# A minibinder against a putative aldolase

The target is a putative 4-hydroxy-4-methyl-2-oxoglutarate aldolase from Alcaligenaceae, possibly a single domain of it. The site centers on an exposed strand and its adjoining loops, with helices at the edges.

Target sequence: MSDVNKRLQVAGASTVCAVLDMLGVSGTIVGLPAVQPGRSFAGPAFTVKASTGPLGTYDPSAFDIAMYADQAGPGQVIAIDAGGAAVSLAGGIAAQASARRGVAAWVVDGGMRDVDELGDTGIPIHVRYGLPVTGRTRVRIDQINGPIVIAGVAVEPMDVLVGDATGIGRVPFSQLDDVVKMADWITGRDRIASRLVSEGVSFSGAFKEATAEYTALHGPLGS

Starting 93-residue binder: MSNRLVLSKDGEKIAEYDMSDIYVSILAGFNGEDKKLYVAPKSAINSPAPSKSDFIESEDSIVIELSPDATISHDADSITVTGDDSTATLKRV

Predicted structure:
């Protein structure tokens, strides 16, 4: 995992999304709960765009999970745009195989099956639905590593997805340096505030003192 | 870090872009067809979520054809598509 991705993972989704708001950048992904909480990730998106329809809409050969489960590799996040459709894009075996390849996480705007097995993979999986509806003849894979939309948020190849139990943030590749620098600042300031709260300082007092202290040492946010 | 990306094939620079000005897609071939890496100007595509046909039909797209089993890797500043005989890289400079 690269230094930048590690720093973003440490900062977490809440801090990253706060920075995105400060920059006026669309990147907060909502509505994709974690299958198993307590896992975090940060990594470049391996994007997948899929069309969906009723049973029998597509030829069986149009849905090939290997196109992403066997292609995404170490540190990547498999991000699937199925338009939020209630249909499975992958199951437990695909998740297990991808985890063995070093895939950092799955982020699926659609469904996944075998929820108990997904939890056992050891990697974060965020999906709109856990459900048994099979993808064969309902799903066509349109493209990989192109621009997609996840829960209303544009995601392009090389964008970094950051996730944890709270949710997911998308950092545009072009703004990666700015976001990580600002996220580091907030993380450092927050550690001071947390210490002060543990010592009995009020919420407002702790943040006022932490901000003053951190600014004196490192300059103001965004400098 | 600059917003510039360099597109290379087999180590030779083909083009340079501002990353905010382009879309990138790797279109998987079916039935043993080659994978294709597309780079298209955003100005040539009137969609924030371009389809497969948007890339294929854009006159301004650069297309690099690779093997059907070409592999794709990402890191913090690049996408690399590696086939049997060739490699294409889009890298931030």
């Amino acid at each position: 995992m690269s230094d930048v991705n590690k720093r973003l993972q440490v900062a977490g989704a809440s801090t990253v999304c706060a920075v995105l708001d400060m920059l006026g950048v669309s990147g907060t992904i909502v509505g994709l709960p974690a299958v198993q909480p307590g896992r975090s990730f940060a990594g470049p998106a391996f994007t997948v765009k899929a069309s969906t329809g009723p049973l029998g809409t597509y030829d069986p050969s149009a849905f090939d999970i290997a196109m992403y489960a066997d292609q995404a590799g170490p540190g990547q996040v498999i991000a699937i745009d199925a338009g939020g459709a209630a249909v499975s894009l992958a199951g437990g075996i695909a998740a297990q195989a991808s985890a063995r390849r070093g895939v950092a996480a799955w982020v699926v705007d659609g469904g996944m099956r075998d929820v108990d097995e997904l939890g056992d993979t050891g990697i974060p999986i965020h999906v709109r639905y856990g459900l048994p509806v099979t993808g064969r003849t309902r799903v066509r894979i349109d493209q990989i590593n192109g621009p997609i939309v996840i829960a209303g948020v544009a995601v392009e190849p090389m964008d970094v997805l950051v996730g944890d139990a709270t949710g997911i943030g998308r950092v545009p590749f072009s703004q990666l340096d700015d976001v990580v620098k600002m996220a580091d600042w907030i993380t450092g300031r927050d550690r001071i505030a947390s210490r002060l709260v543990s010592e009995g300082v009020s919420f407002s007092g702790a943040f006022k003192e932490a901000t003053a202290e951190y600014t004196a040492l490192h300059g103001p946010l965004g400098s | 870090m600059s917003n510039r990306l360099v597109l290379s094939k087999d180590g030779e620079k083909i083009a340079e872009y501002d990353m905010s000005d382009i879309y990138v897609s790797i279109l998987a071939g079916f039935n043993g067809e080659d994978k294709k890496l597309y780079v298209a100007p955003k100005s040539a595509i009137n969609s924030p979520a371009p389809s497969k046909s948007d890339f294929i039909e854009s006159e301004d797209s650069i297309v690099i054809e690779l093997s059907p089993d070409a592999t794709i890797s990402h890191d913090a500043d690049s996408i690399t598509v590696t086939g049997d005989d060739s490699t294409a890289t889009l890298k931030r400079v």

All structures and outcomes here are computed, with a score on the modelled interface standing in for any experiment. Each variant is made from, and compared with, the working design, the best so far. Residues belong to the binder unless marked as the target's.

## The margins of the central strand

F55T+I72V is predicted to be deleterious. Helix residue F55 rests on target P147, while strand residue I72 grazes target Q71, Q76 and N145. With both shortened, the binder has no reliable placement. Lost hydrophobic bulk is a plausible cause, at either position.

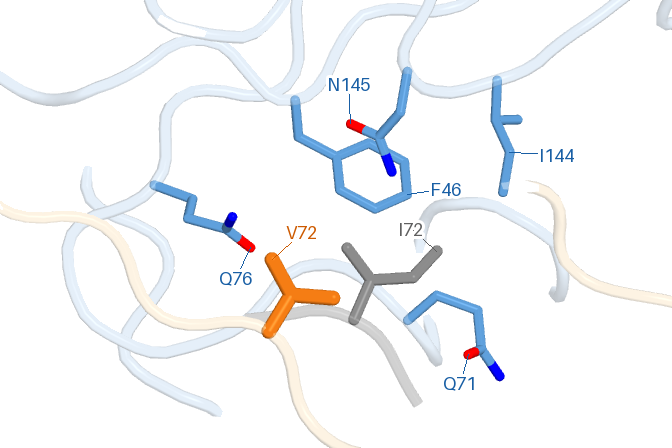
I72V near target F46, Q71, Q76, I144 and N145, with the old side chain gray, the new one orange and the target's residues blue. Each close-up shows one of several predicted models, with close polar atoms joined by dashes; the text follows the consensus of the predictions, so the two can differ.

M1A+S78P is predicted to be neutral. The terminal M1 packs and hydrogen-bonds with target D177, which alanine only brushes, and proline gives up strand residue S78's faint contact with target M158. These peripheral contacts appear dispensable, and the working design stays.

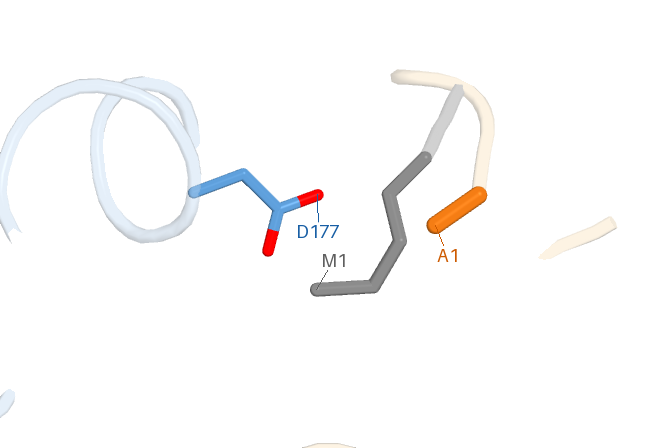
M1A beside target D177.

F30R ranks about level and is not kept. Loop residue F30 lies against target M67, whereas arginine skims target S61, A62 and I141. The aromatic contact seems to contribute little here.

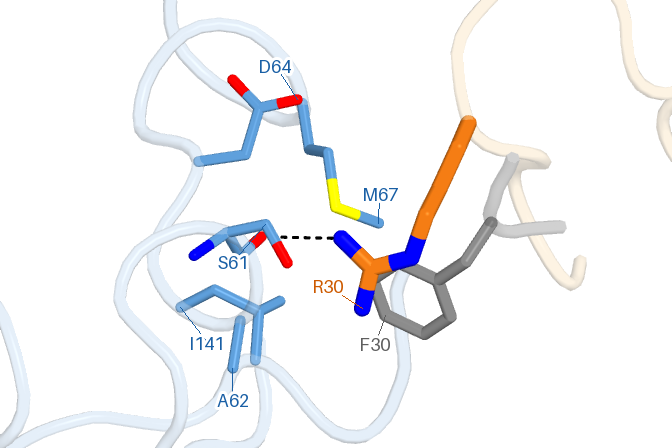
F30R with target S61, A62, D64, M67 and I141.

P50F is expected to reduce affinity. In its loop, P50 packs on target P147 and accepts a backbone hydrogen bond from target Q143. With phenylalanine the model finds no convincing arrangement, suggesting that proline's compact, rigid ring suits this spot.

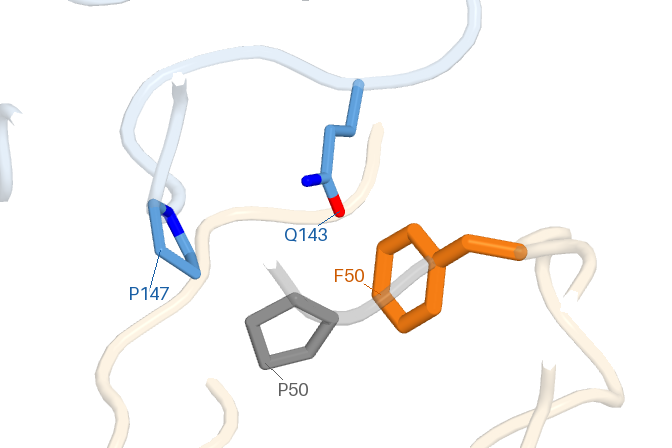
P50F near target Q143 and P147, with the variant laid onto the earlier design's pose.

## The acidic patch and the strand face

M19R is predicted to be beneficial and enters the working design. Methionine in this loop packs on target F173 and S174. Arginine retains the F173 contact while adding a salt bridge to target E156 and a hydrogen bond to the backbone of target P157. Its long aliphatic stem and charged tip probably let it serve both nonpolar and polar neighbors.

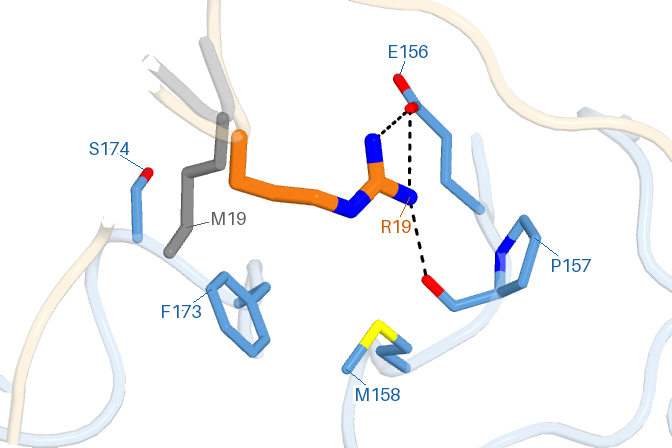
M19R among target E156, P157, M158, F173 and S174.

S25A+A76D ranks higher and is also carried forward. Strand position 25 trades a hydrogen bond to target Q143 for light contact along target residues 143–147, and loop residue D76 sits loosely by target S2, N5 and P44. Elsewhere, I26 gains packing on target I144, N31 bonds to target S61, and H74 loses several contacts. The interface seems to resettle, but neither substitution can be credited alone.

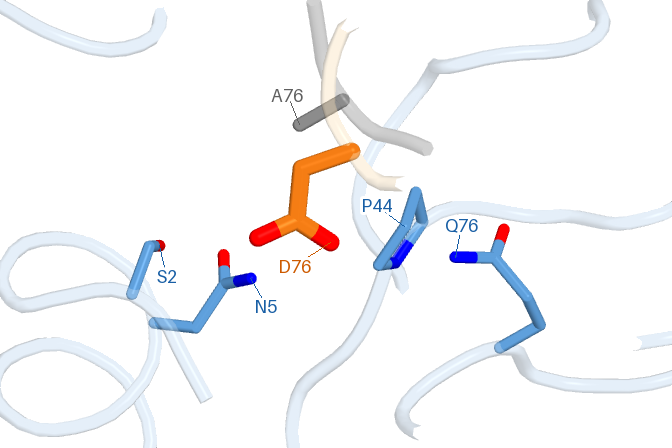
A76D near target S2, N5, P44 and Q76.

## Loops and residues behind the contact surface

N31E is predicted to be strongly harmful. Glutamate loses this loop's hydrogen bond to target S61 and finds no lasting partner. Backbone bonds from A28 to target D142, and from A49 and P50 to target K49, also disappear, pointing to a wider shift in the fit.

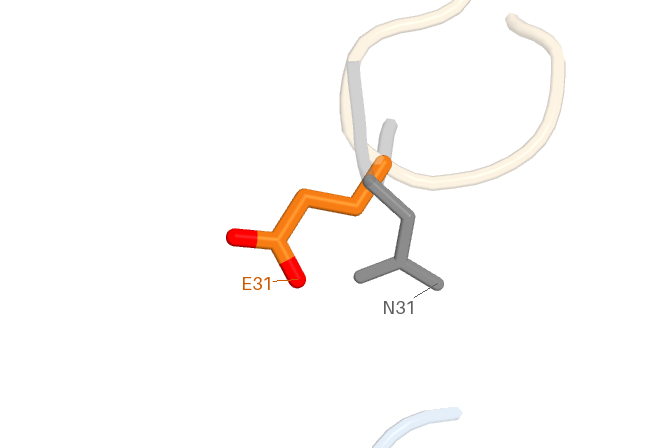
N31E, with the old binder laid onto the new pose and no target residue close enough to draw.

A25L+P48W ranks far lower. Both larger side chains gain packing, leucine on target Q143 and the loop tryptophan on target V149. However, L27 leaves target Q143, and the A28 and N31 hydrogen bonds break. Bulk at either position may prop the surfaces apart.

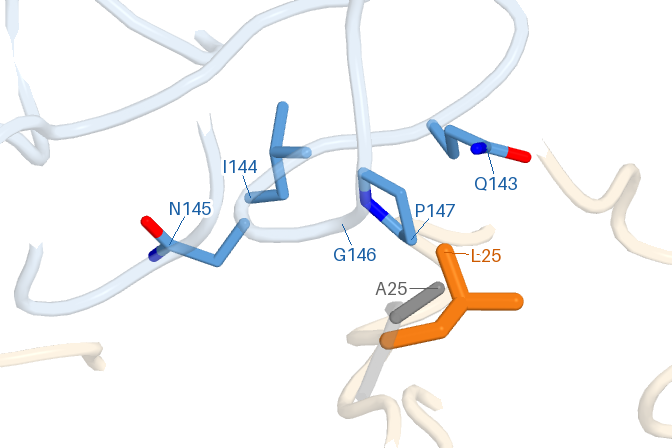
A25L against target Q143, I144, N145, G146 and P147.

K35F is inferior by the score. The strand lysine just reaches target M67, and phenylalanine makes no consistent contact. The same L27, A28 and N31 interactions vanish, so the cost is probably indirect.

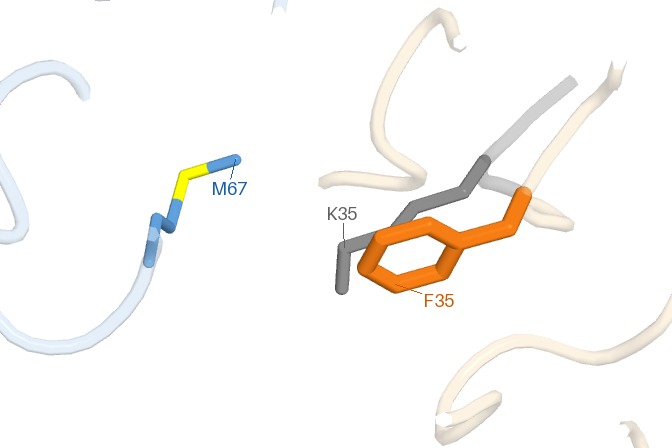
K35F near target M67.

For I56E, the prediction is deleterious. Neither side chain at this helix position holds a target contact, though M1 loses its grip on target V4, L176 and D177. A charge replacing a hydrophobic residue might disturb the binder's own packing, but the contacts do not settle this.

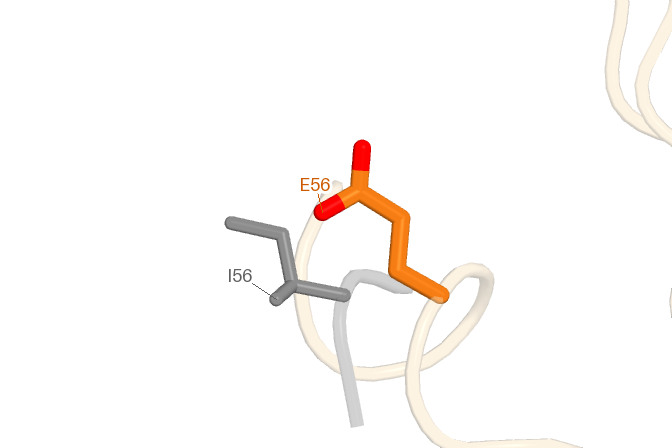
I56E, with no target residue close enough to draw.

F30Y+P50V is expected to reduce affinity sharply. Tyrosine keeps F30's current contact with target A62, adds target R140 and bonds to the backbone of target I141. Valine still packs on target P147 but lacks proline's backbone bonds to target K49 and Q143. Given P50F, losing proline is the likelier cause, although this pair cannot prove it.

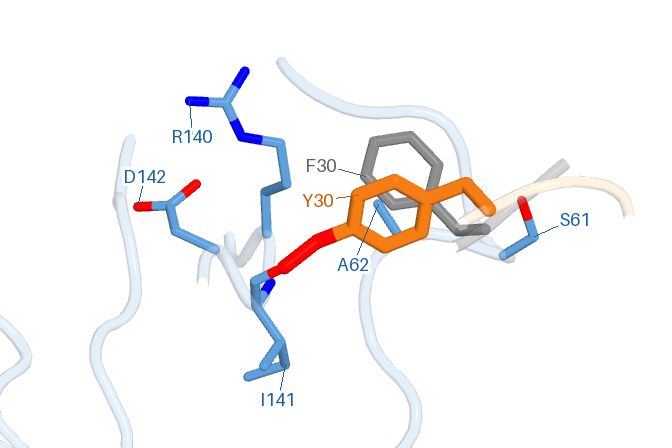
F30Y with target S61, A62, R140, I141 and D142.

N46D ranks lower. This loop position has no stable target contact before or after. L27 loses its packing on target Q143, but the contacts leave the link to the new charge unexplained.

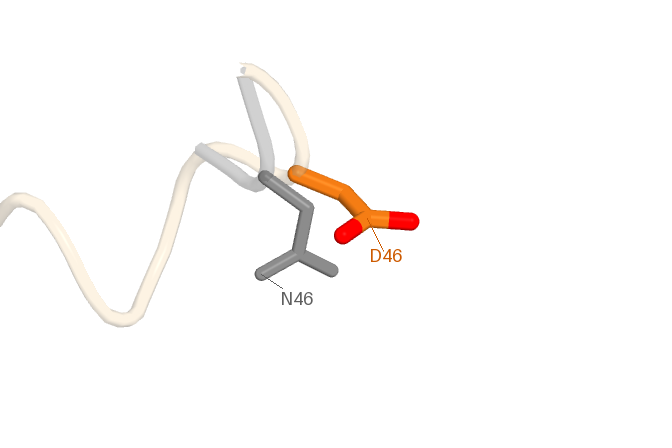
N46D, with no target residue near enough to show.

## The flanking strands and neighboring loops

I72L+L90N is predicted to be highly deleterious. I72 now packs on target I144 and makes a backbone bond to target Q71, while strand residue L90 brushes target M158. The variant yields no dependable binding pose. Leucine may fit less well than the β-branched isoleucine, or asparagine may weaken the binder's hydrophobic interior.

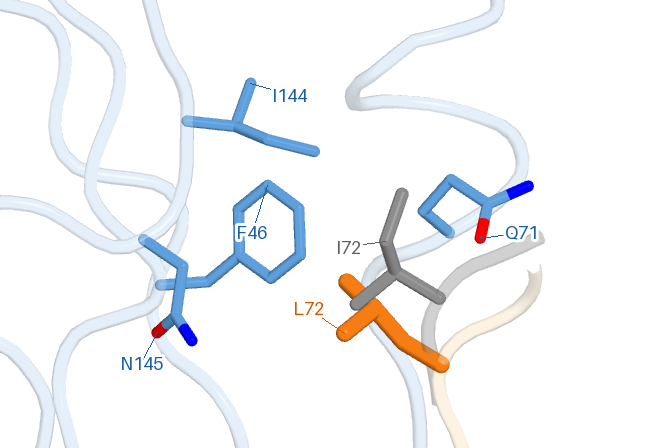
I72L beside target F46, Q71, I144 and N145.

S51H falls far below the working design by the score. Serine and histidine both merely graze target K49 and Q143, yet the A28 and N31 hydrogen bonds are lost again. A larger ring next to P50 may unsettle the loop, though no local contact shows this.

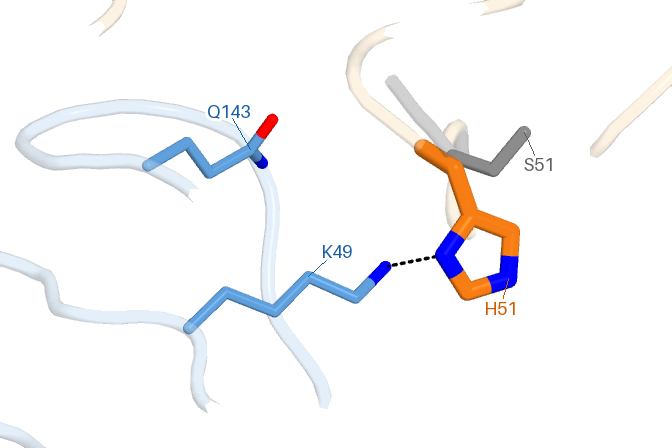
S51H near target K49 and Q143.

With T71S+D76L, expected affinity drops steeply. Strand position 71 keeps its marginal contact with target Q71. Leucine packs on target V4 and L176, in place of aspartate's loose approach to target S2, N5 and P44. The added packing does not help the pair, and the contacts do not identify which substitution is responsible.

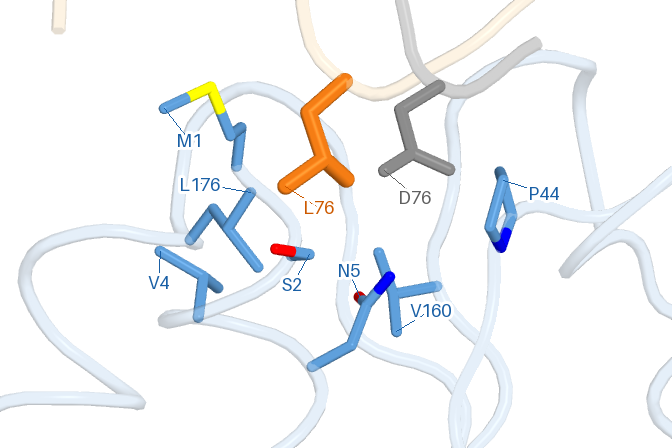
D76L among target M1, S2, V4, N5, P44, V160 and L176.

A28Y is predicted to be harmful. Tyrosine packs on target M67 and I144, but alanine's backbone-to-backbone bond with target D142 is gone. A small side chain probably lets the two main chains approach closely enough to pair.

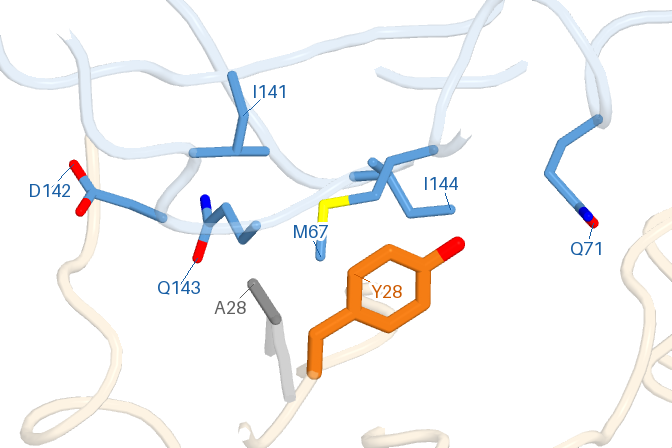
A28Y with target M67, Q71, I141, D142, Q143 and I144.

N31E+H74G ranks far higher and becomes the working design. E31 only skims target S61, without asparagine's hydrogen bond. Strand residue H74 packs and hydrogen-bonds with target Q76, whereas glycine bonds to it through the backbone, and V24 gains packing on target P157. Since N31E alone ranks far lower on the same background, the gain points to H74G, by itself or in concert with E31. Removing the ring may allow a closer fit.

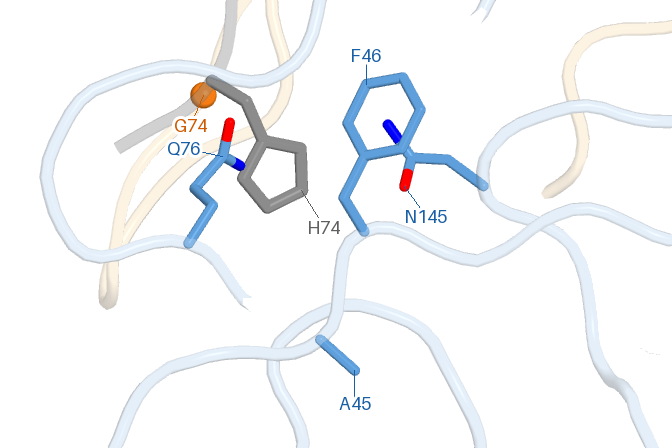
H74G near target A45, F46, Q76 and N145.

## The assembled interface

The best design carries M19R, S25A, N31E, H74G and A76D. It ranks far above the start, with a confidently predicted interface.

Final sequence: MSNRLVLSKDGEKIAEYDRSDIYVAILAGFEGEDKKLYVAPKSAINSPAPSKSDFIESEDSIVIELSPDATISGDDDSITVTGDDSTATLKRV

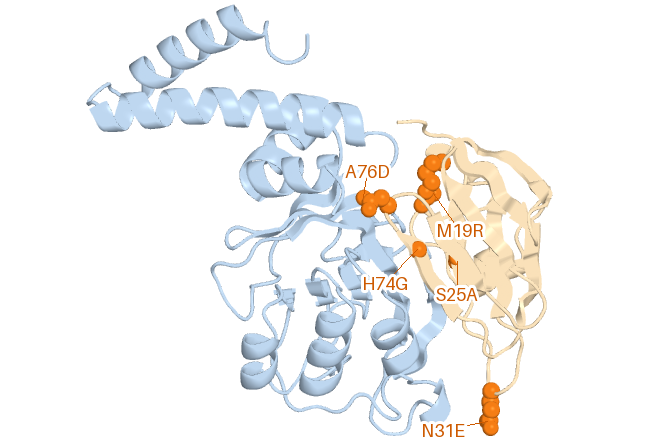
The final complex, with the target pale blue, the binder pale orange and side chains that differ from the start as orange spheres.

The predictions favor close backbone pairing along the target's exposed strand, with I26 bonded to target I144 and a small residue at 28 bonded to target D142. Proline at 50 suits the loop that meets target K49, Q143 and P147. Hydrophobic side chains surround these bonds: Y23 and F55 on target P147, L27 on target Q143, I72 on target I144, and I79 on target P157 and M158.

Target E156 favors positive partners, R19 and K42, while L5, R19 and R92 cover target F173. Glycine at 74, facing target Q76, is favored in the company of E31. Alanine at 25 and aspartate at 76 are supported only as a pair, with D76 ultimately hydrogen-bonding to target N5.

The predictions disfavor bulky residues at 28, 50 and 51, the enlarged 25 and 48 pair, and E31 while H74 remains. Positions 35, 46 and 56 are sensitive despite little or no target contact. Across this site, extra side-chain packing tends not to compensate for lost backbone hydrogen bonds.